# Nanobody design against a SWIM-type domain-containing protein

The starting design was a 125-residue nanobody (VHH) directed at a SWIM-type domain-containing protein. All structures and outcomes described here were computed rather than measured, and real binding may differ.

Target sequence: MNKDLDRIQSIVSEKRVKLHVFKPTQRKIWTVVGKGQEHWIDPDSNYCSCPGFYFGKLIGKTICYHLESAHLARHQNQVEEIVFSDDEFSDFLSGLIDDL

Starting nanobody: QVQLVESGGGVVQPGRSLRLSCAASGSIFSTYAVGWYRQAPGKQRELVASITSDGAYTNYADSVKGRFTISRDNSKNTMYLQMNSLKPEDTAVYYCYAYGYFNGPDGSLEFPEYWGQGTQVTVSS

Predicted starting complex, target first:
Amino acid sequence: MNKDLDRIQSIVSEKRVKLHVFKPTQRKIWTVVGKGQEHWIDPDSNYCSCPGFYFGKLIGKTICYHLESAHLARHQNQVEEIVFSDDEFSDFLSGLIDDL
Amino acid sequence: QVQLVESGGGVVQPGRSLRLSCAASGSIFSTYAVGWYRQAPGKQRELVASITSDGAYTNYADSVKGRFTISRDNSKNTMYLQMNSLKPEDTAVYYCYAYGYFNGPDGSLEFPEYWGQGTQVTVSS
């Protein structure tokens, strides 16, 4: 819908699509900041941790606006990349899983 | 809460050097990934360099590799950008940036981010 397009453009222009790169293994975790909440996403497998993705799947939708935002941000080179050490990966990932 | 203050900007001739500093208020600076962004007039803000919280790994934009060096001194809550062989295309406002993660009071993972106010770097004859 037109409302989702406005949200997607805002998310991308405000640099709310974040790519976390963990060195030296180069493991990657993507997040999108929604309305005050960070959502774990995987744009390569089209996964999002948000309720809209989960409930959208139940009614036949394949993609949520967070995922659409990640695809657009990547295409437009608007992804905010942050580098962390691998030592932080387990704590980072455990925190994301606990929020699900 | 973290406040970031940049310093060291100015006007210099091409080929010269500048050193930017970013001083952080707050005892948890050492737990944040930090970096420098820049924004030239009419352009989008872009990453220049970043460094991990422990200082072990750095990342650089291709346009500055070999010329710029990021470092941090966690005992002084300060990050630095050494900018050598400056070019007119390096002209921009340079922003200090800090980004972290922690479990909030409700157990949710939070991703605080902070920006400095910026310091102008102008490279011109």

Residues are numbered sequentially along each chain, not by an antibody scheme, and belong to the nanobody unless marked as the target's.

The nanobody sat across the target's Glu80–Ser85 strand and the helix after it. Framework Tyr37 and Gln44 hydrogen-bonded to target Glu80 and Gln78, while CDR1 and CDR2 lay along the strand. CDR3 reached from target Lys18 and His20 to the helix around target Phe92.

1. Predicted affinity following D54Y+A56Q was much lower than for the starting design, the first running best. In CDR2, Asp54 had hydrogen-bonded to target Ser85, despite the like charge of target Asp87 nearby, and Ala56 had only grazed that serine. The mutant could not be placed reliably, so the lost bond and the added bulk were both possible causes.

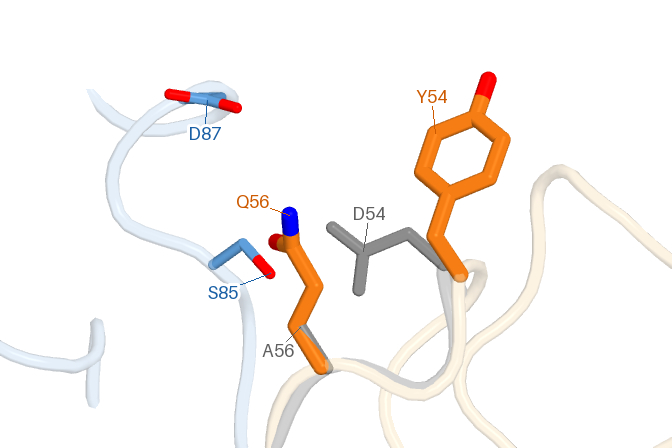
D54Y+A56Q overlaid on the earlier pose near target Ser85 and Asp87, with old side chains gray, new ones orange and target residues blue. Throughout, dashed lines are the polar contacts of just the one model drawn; some don't hold up in repeat predictions, and the text doesn't count them.

2. The predicted effect of A56R on binding was strongly negative. Arginine might have suited the acidic patch beyond target Ser85, but no dependable pose emerged. Both mutants that enlarged Ala56 fared badly, suggesting that this part of CDR2 preferred a small residue.

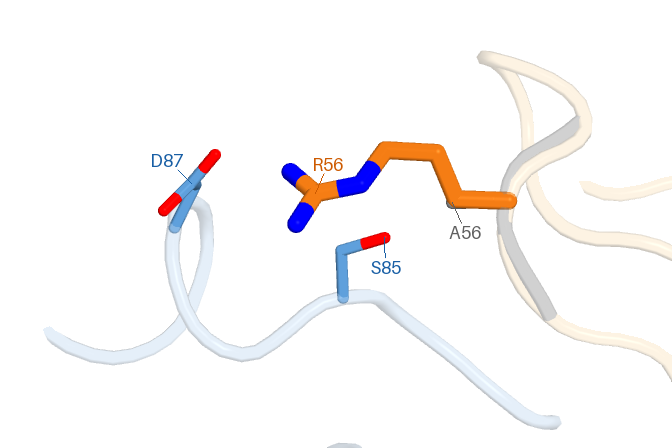
A56R overlaid on the earlier pose near target Ser85 and Asp87.

3. Y57I yielded a binder expected to grip the target far less firmly than the running best. Tyr57 of CDR2 had rested against target Lys23, Pro24 and Ser85. The mutant's position was uncertain, but a shorter, branched isoleucine probably could not cover the surface that the flat ring had spanned.

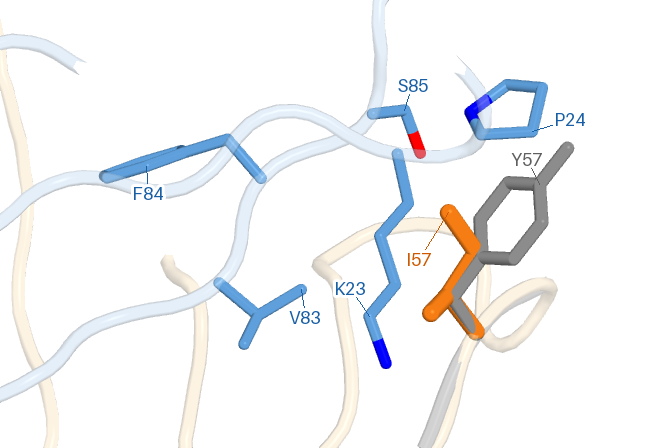
Y57I overlaid on the earlier pose near target Lys23, Pro24 and Ser85.

4. In mutant Y99Q+Y101N, modelled binding was greatly diminished. In CDR3, Tyr99 had packed against target His20, Ile82 and Phe84 and hydrogen-bonded to the histidine. Tyr101 had contacted target Phe84, Glu88 and Phe92 and bonded to the glutamate. No trustworthy pose remained, plausibly because two polar amides were poor cover for this largely hydrophobic patch.

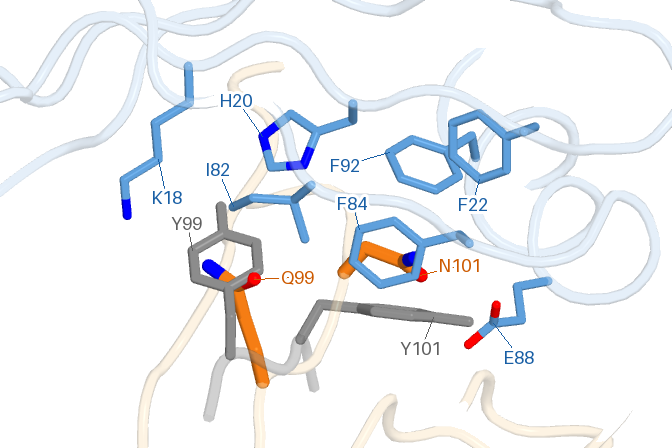
Y99Q+Y101N near target His20, Ile82, Phe84, Glu88 and Phe92.

5. With Y101L+E110G in place, the nanobody was predicted to bind more loosely, and its pose was unresolved. Leucine kept position 101 hydrophobic but offered neither a ring for the target's phenylalanines nor a donor for target Glu88. Glu110, also in CDR3, had made no lasting contact, which left Y101L the likelier cause.

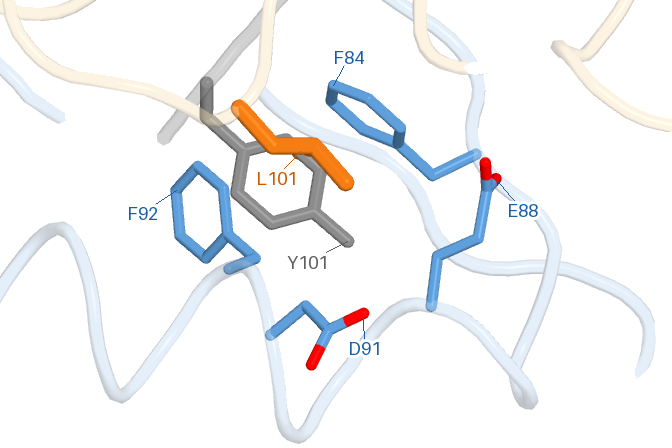
Y101L near target Phe84, Glu88, Asp91 and Phe92.

6. Computed affinity following Y99S+Y101L was much lower. Both rings flanking target Phe84 were again removed, and the complex could not be modelled with confidence. The drop exceeded that of the previous mutant, which shared Y101L, suggesting that Tyr99 contributed in its own right.

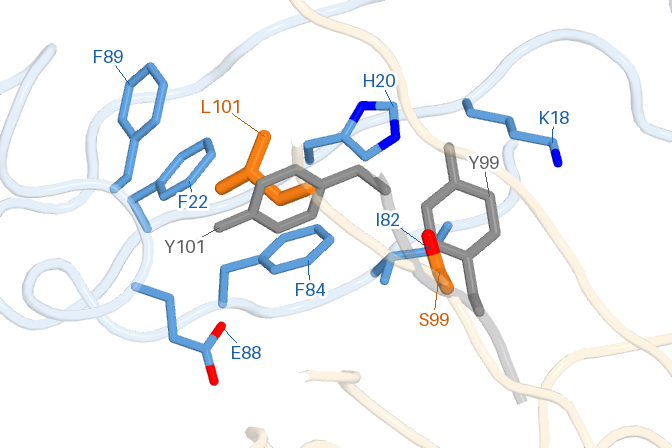
Y99S+Y101L near target His20, Ile82, Phe84 and Glu88.

7. The predicted effect of A33V+N103R on binding was positive, and this mutant became the running best. In CDR1, Ala33 had touched only target Phe84, whereas valine also reached target Ile82. In CDR3, Asn103 had just brushed target Gly95, whereas arginine formed a salt bridge with target Asp98. Fuller hydrophobic packing and a positive charge beside an acidic helix could each have helped.

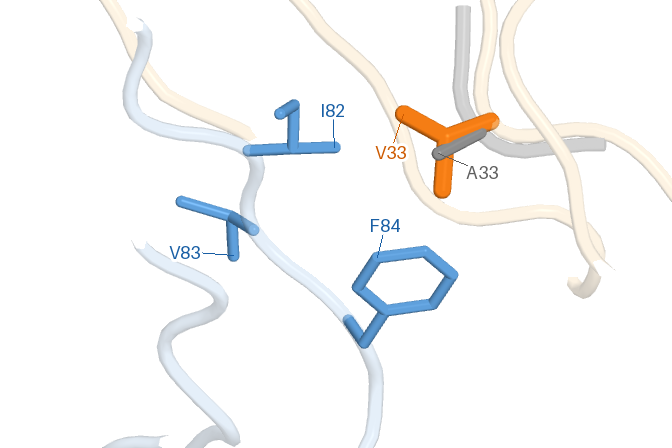
A33V near target Ile82, Val83 and Phe84.

8. S53K+L109V yielded a binder expected to grip about as firmly as the running best, and it was not kept. In CDR2, Lys53 turned a marginal contact with target Glu88 into a salt bridge, and Arg103 gained bonds to target Asp91 and Ser94. In CDR3, Val109 still touched target Gly95 but lost leucine's packing on target Leu96 and its backbone bond to target Asp99. Gains and losses may have cancelled.

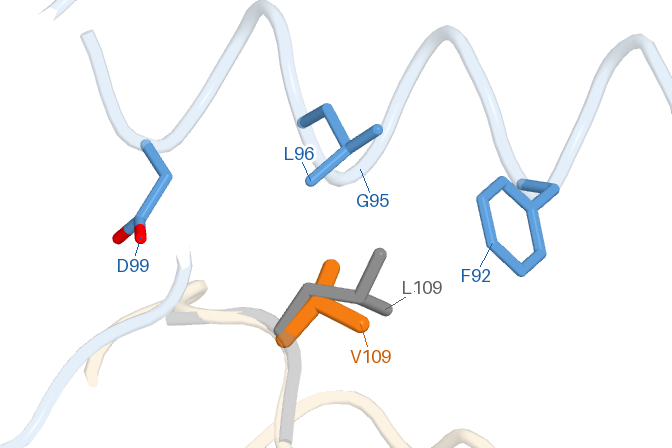
L109V near target Phe92, Gly95, Leu96 and Asp99.

9. In mutant V33I, modelled binding was greatly diminished. Isoleucine touched the same target residues as valine, Ile82 and Phe84, but the nanobody shifted and Leu109 lost its backbone bond to target Asp99. The site apparently had no room for one more carbon.

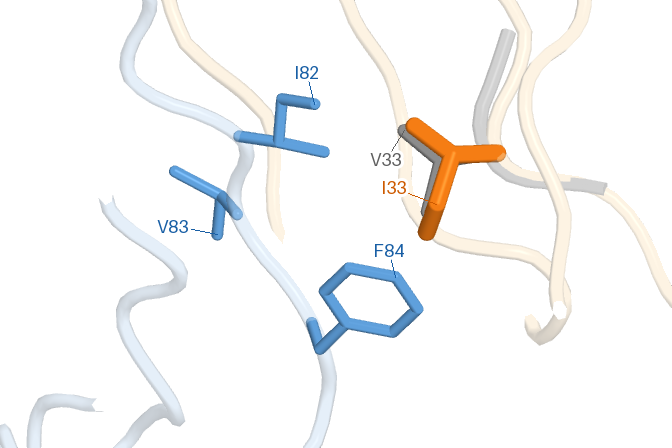
V33I near target Ile82, Val83 and Phe84.

10. With Y99R in place, the nanobody was predicted to bind more loosely. Arginine kept the bond to target His20 and the contact with target Ile82, and added a salt bridge to target Glu38, but no longer packed on target His20 or Phe84. Elsewhere Tyr101 gained target Asp91, while Tyr57 lost target Ser85 and Leu109 lost target Leu96. The charge pair seemingly did not repay the lost ring.

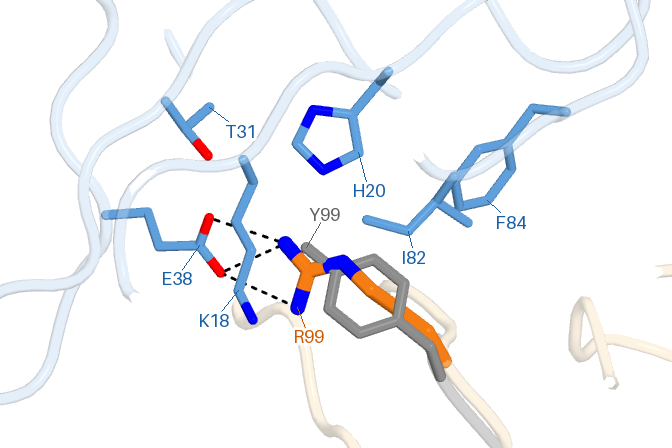
Y99R near target His20, Glu38, Ile82 and Phe84.

11. Computed affinity following Y101W was higher, making this the new running best. Tryptophan kept the packing on target Phe84 and Phe92, extended to target Asp91, and restored a hydrogen bond to target Glu88 that tyrosine had lacked in the previous running best. The larger ring, with its own donor, appeared well suited to a hydrophobic patch edged with acids.

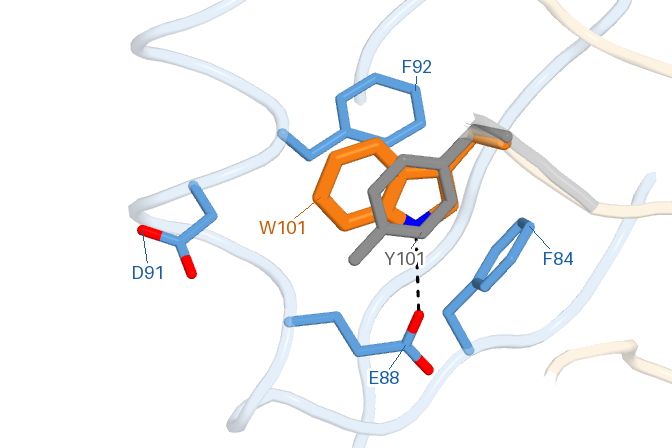
Y101W near target Phe84, Glu88, Asp91 and Phe92.

12. The predicted effect of G104R+S108G on binding was positive, and both CDR3 changes were carried forward. Gly104 had made no lasting contact, whereas arginine hydrogen-bonded to the backbone of target Gly36. Ser108 had grazed target Asp99, and glycine lightly touched target Gly95 and Asp98 as well. Tyr99 also gained target Lys18, Arg103 bonded to target Ser94, and Leu109 reached target Phe92. The loop may have settled more closely, though neither change was tested alone.

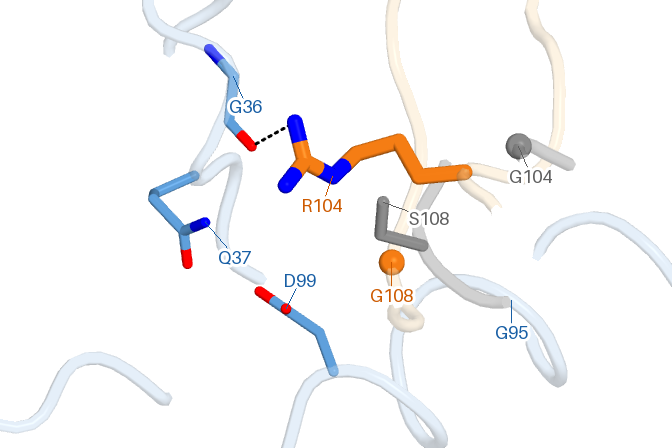
G104R+S108G near target Gly36, Gln37, Gly95 and Asp99.

13. Y99L yielded a binder expected to grip far less firmly than the running best. Tyr99 had bridged target Lys18, His20, Ile82 and Phe84, and leucine gave no reliable pose. Like the earlier substitutions here, this suggested a need for both tyrosine's ring and its hydrogen bond to target His20.

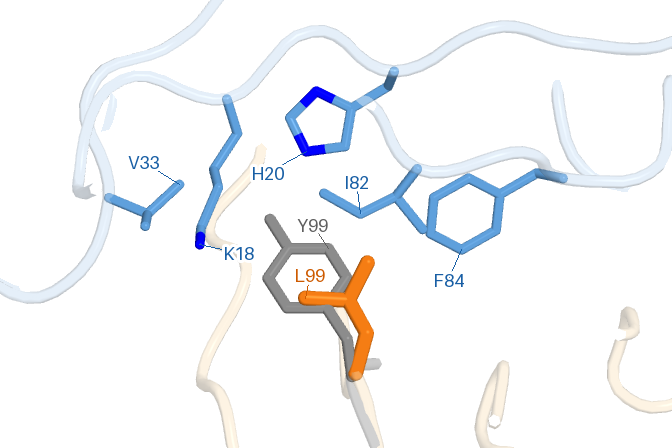
Y99L overlaid on the earlier pose near target Lys18, His20, Ile82 and Phe84.

14. In mutant R103A+L109G, modelled binding was greatly diminished. Alanine lost arginine's bonds to target Ser94 and the backbone of target Asp91. Glycine barely met the helix, where leucine had covered target Phe92, Gly95 and Leu96. Trp101 also lost its bond to target Glu88, and Phe111 left target Thr31 and Val33. New bonds from Ser53 to target Glu88 and Tyr99 to target Glu38 apparently could not replace two anchors on the helix.

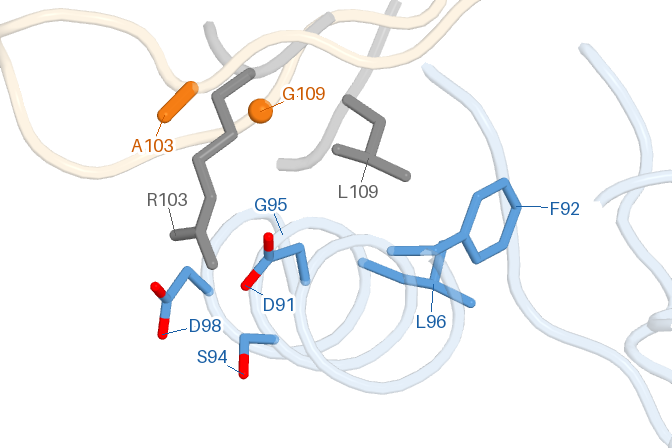
R103A+L109G near target Asp91, Phe92, Ser94, Gly95 and Leu96.

15. With E110G in place, the nanobody was predicted to bind about as before, and the running best stood. Neither residue engaged the target steadily, and Phe111 lost only its contact with target Thr31. This supported attributing the fifth mutant's drop to Y101L.

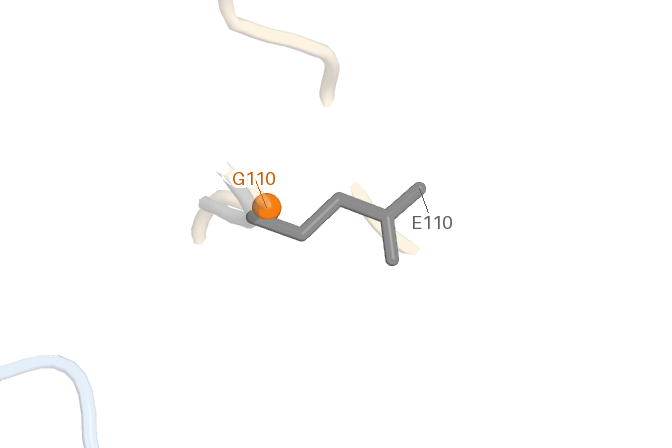
E110G, with no target residue close enough to draw.

16. Computed affinity following F102Y+E110G was essentially unchanged, and the pair was not kept. Neither CDR3 position had a stable target contact before or after, so the added hydroxyl evidently found no partner on the target.

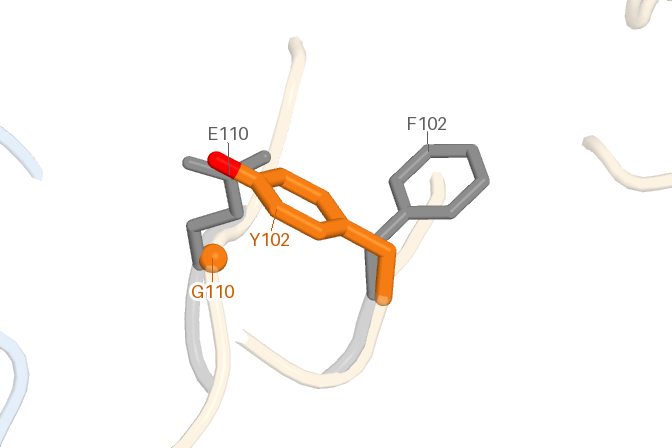
F102Y+E110G, with no target residue near enough to show.

17. The predicted effect of L109F on binding was negative. Phenylalanine kept leucine's contacts with target Phe92, Gly95 and Leu96 and added target Asp99, so the contacts did not explain the drop. The rigid ring may have fitted the helix less comfortably.

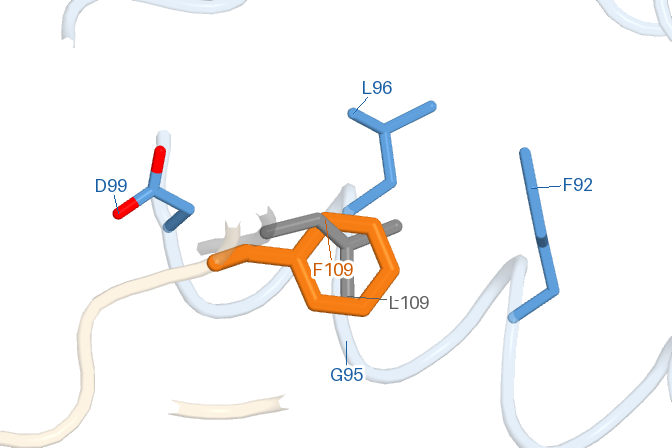
L109F near target Phe92, Gly95, Leu96 and Asp99.

18. Y32L+E110G yielded a binder expected to grip about as firmly as the running best, which stayed in place. Position 32, in CDR1, had no steady hold on the target with either side chain, nor did position 110. Ser53 gained a bond to target Glu88, while Arg103 lost one to target Ser94.

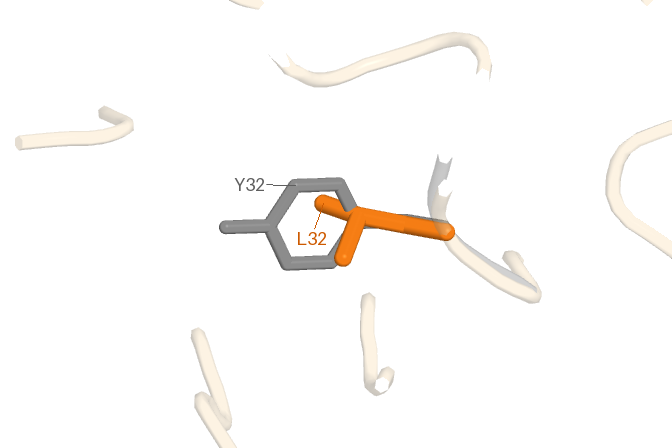
Y32L, with no target residue close enough to draw.

19. In mutant R103H+L109F, modelled binding was diminished. Histidine rested on target Gly95 without arginine's bonds to target Asp91 and Ser94. Phe109 again added target Asp99, now with a backbone bond, but Tyr99 lost target Lys18 and Phe111 lost target Thr31 and Val33. Since L109F alone had also fared worse, the histidine's share was unclear.

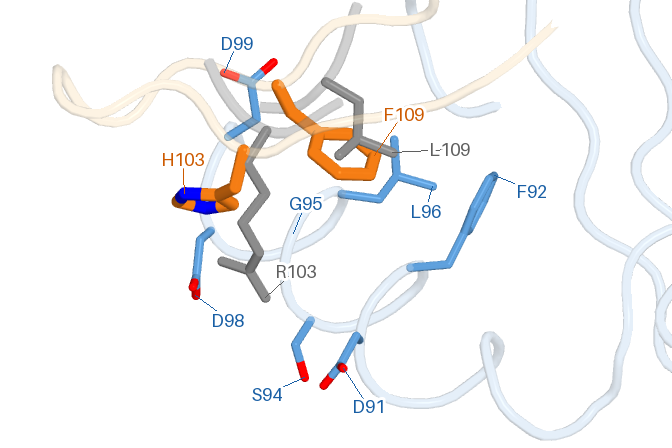
R103H+L109F near target Asp91, Phe92, Ser94, Gly95 and Asp99.

The best design overall was mutant 12, carrying A33V+Y101W+N103R+G104R+S108G. It was predicted to bind far better than the starting design, with moderate confidence in the modelled interface.

Final nanobody: QVQLVESGGGVVQPGRSLRLSCAASGSIFSTYVVGWYRQAPGKQRELVASITSDGAYTNYADSVKGRFTISRDNSKNTMYLQMNSLKPEDTAVYYCYAYGWFRRPDGGLEFPEYWGQGTQVTVSS

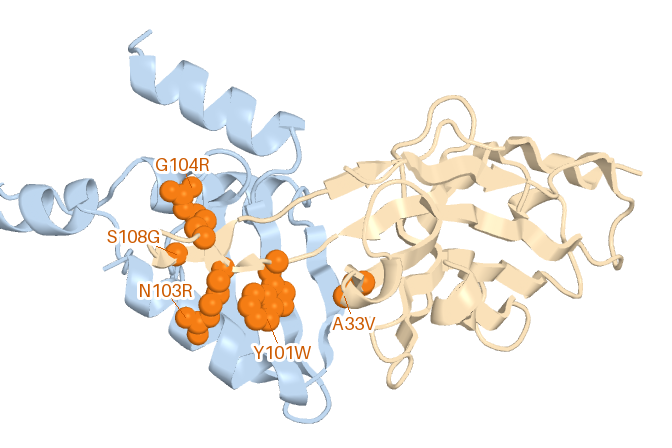
The final complex, with the target pale blue, the nanobody pale orange and side chains that differ from the start as orange spheres.

For this target, the predictions favored close cover of the hydrophobic patch at target Ile82, Phe84 and Phe92, with hydrogen bonds around its rim. That meant tyrosine at 99, tryptophan at 101 and nothing larger than valine at 33, supported by the ring of Tyr57 against target Lys23 and Pro24. Along the target helix they favored leucine at 109 and a long, positive donor at 103. Arg104 and Gly108 were favored as a pair. Phe111 packing and the salt bridge from Glu113 to target Lys18 persisted but were never varied, while positions 32, 102 and 110 tolerated the changes tried.

The predictions argued against giving up the rings at 57, 99 or 101, enlarging Ala56, placing isoleucine at 33 or phenylalanine at 109, and stripping 103 and 109 together. Although much of the site was acidic, a new salt bridge brought no predicted gain when it came with a loss of hydrophobic packing.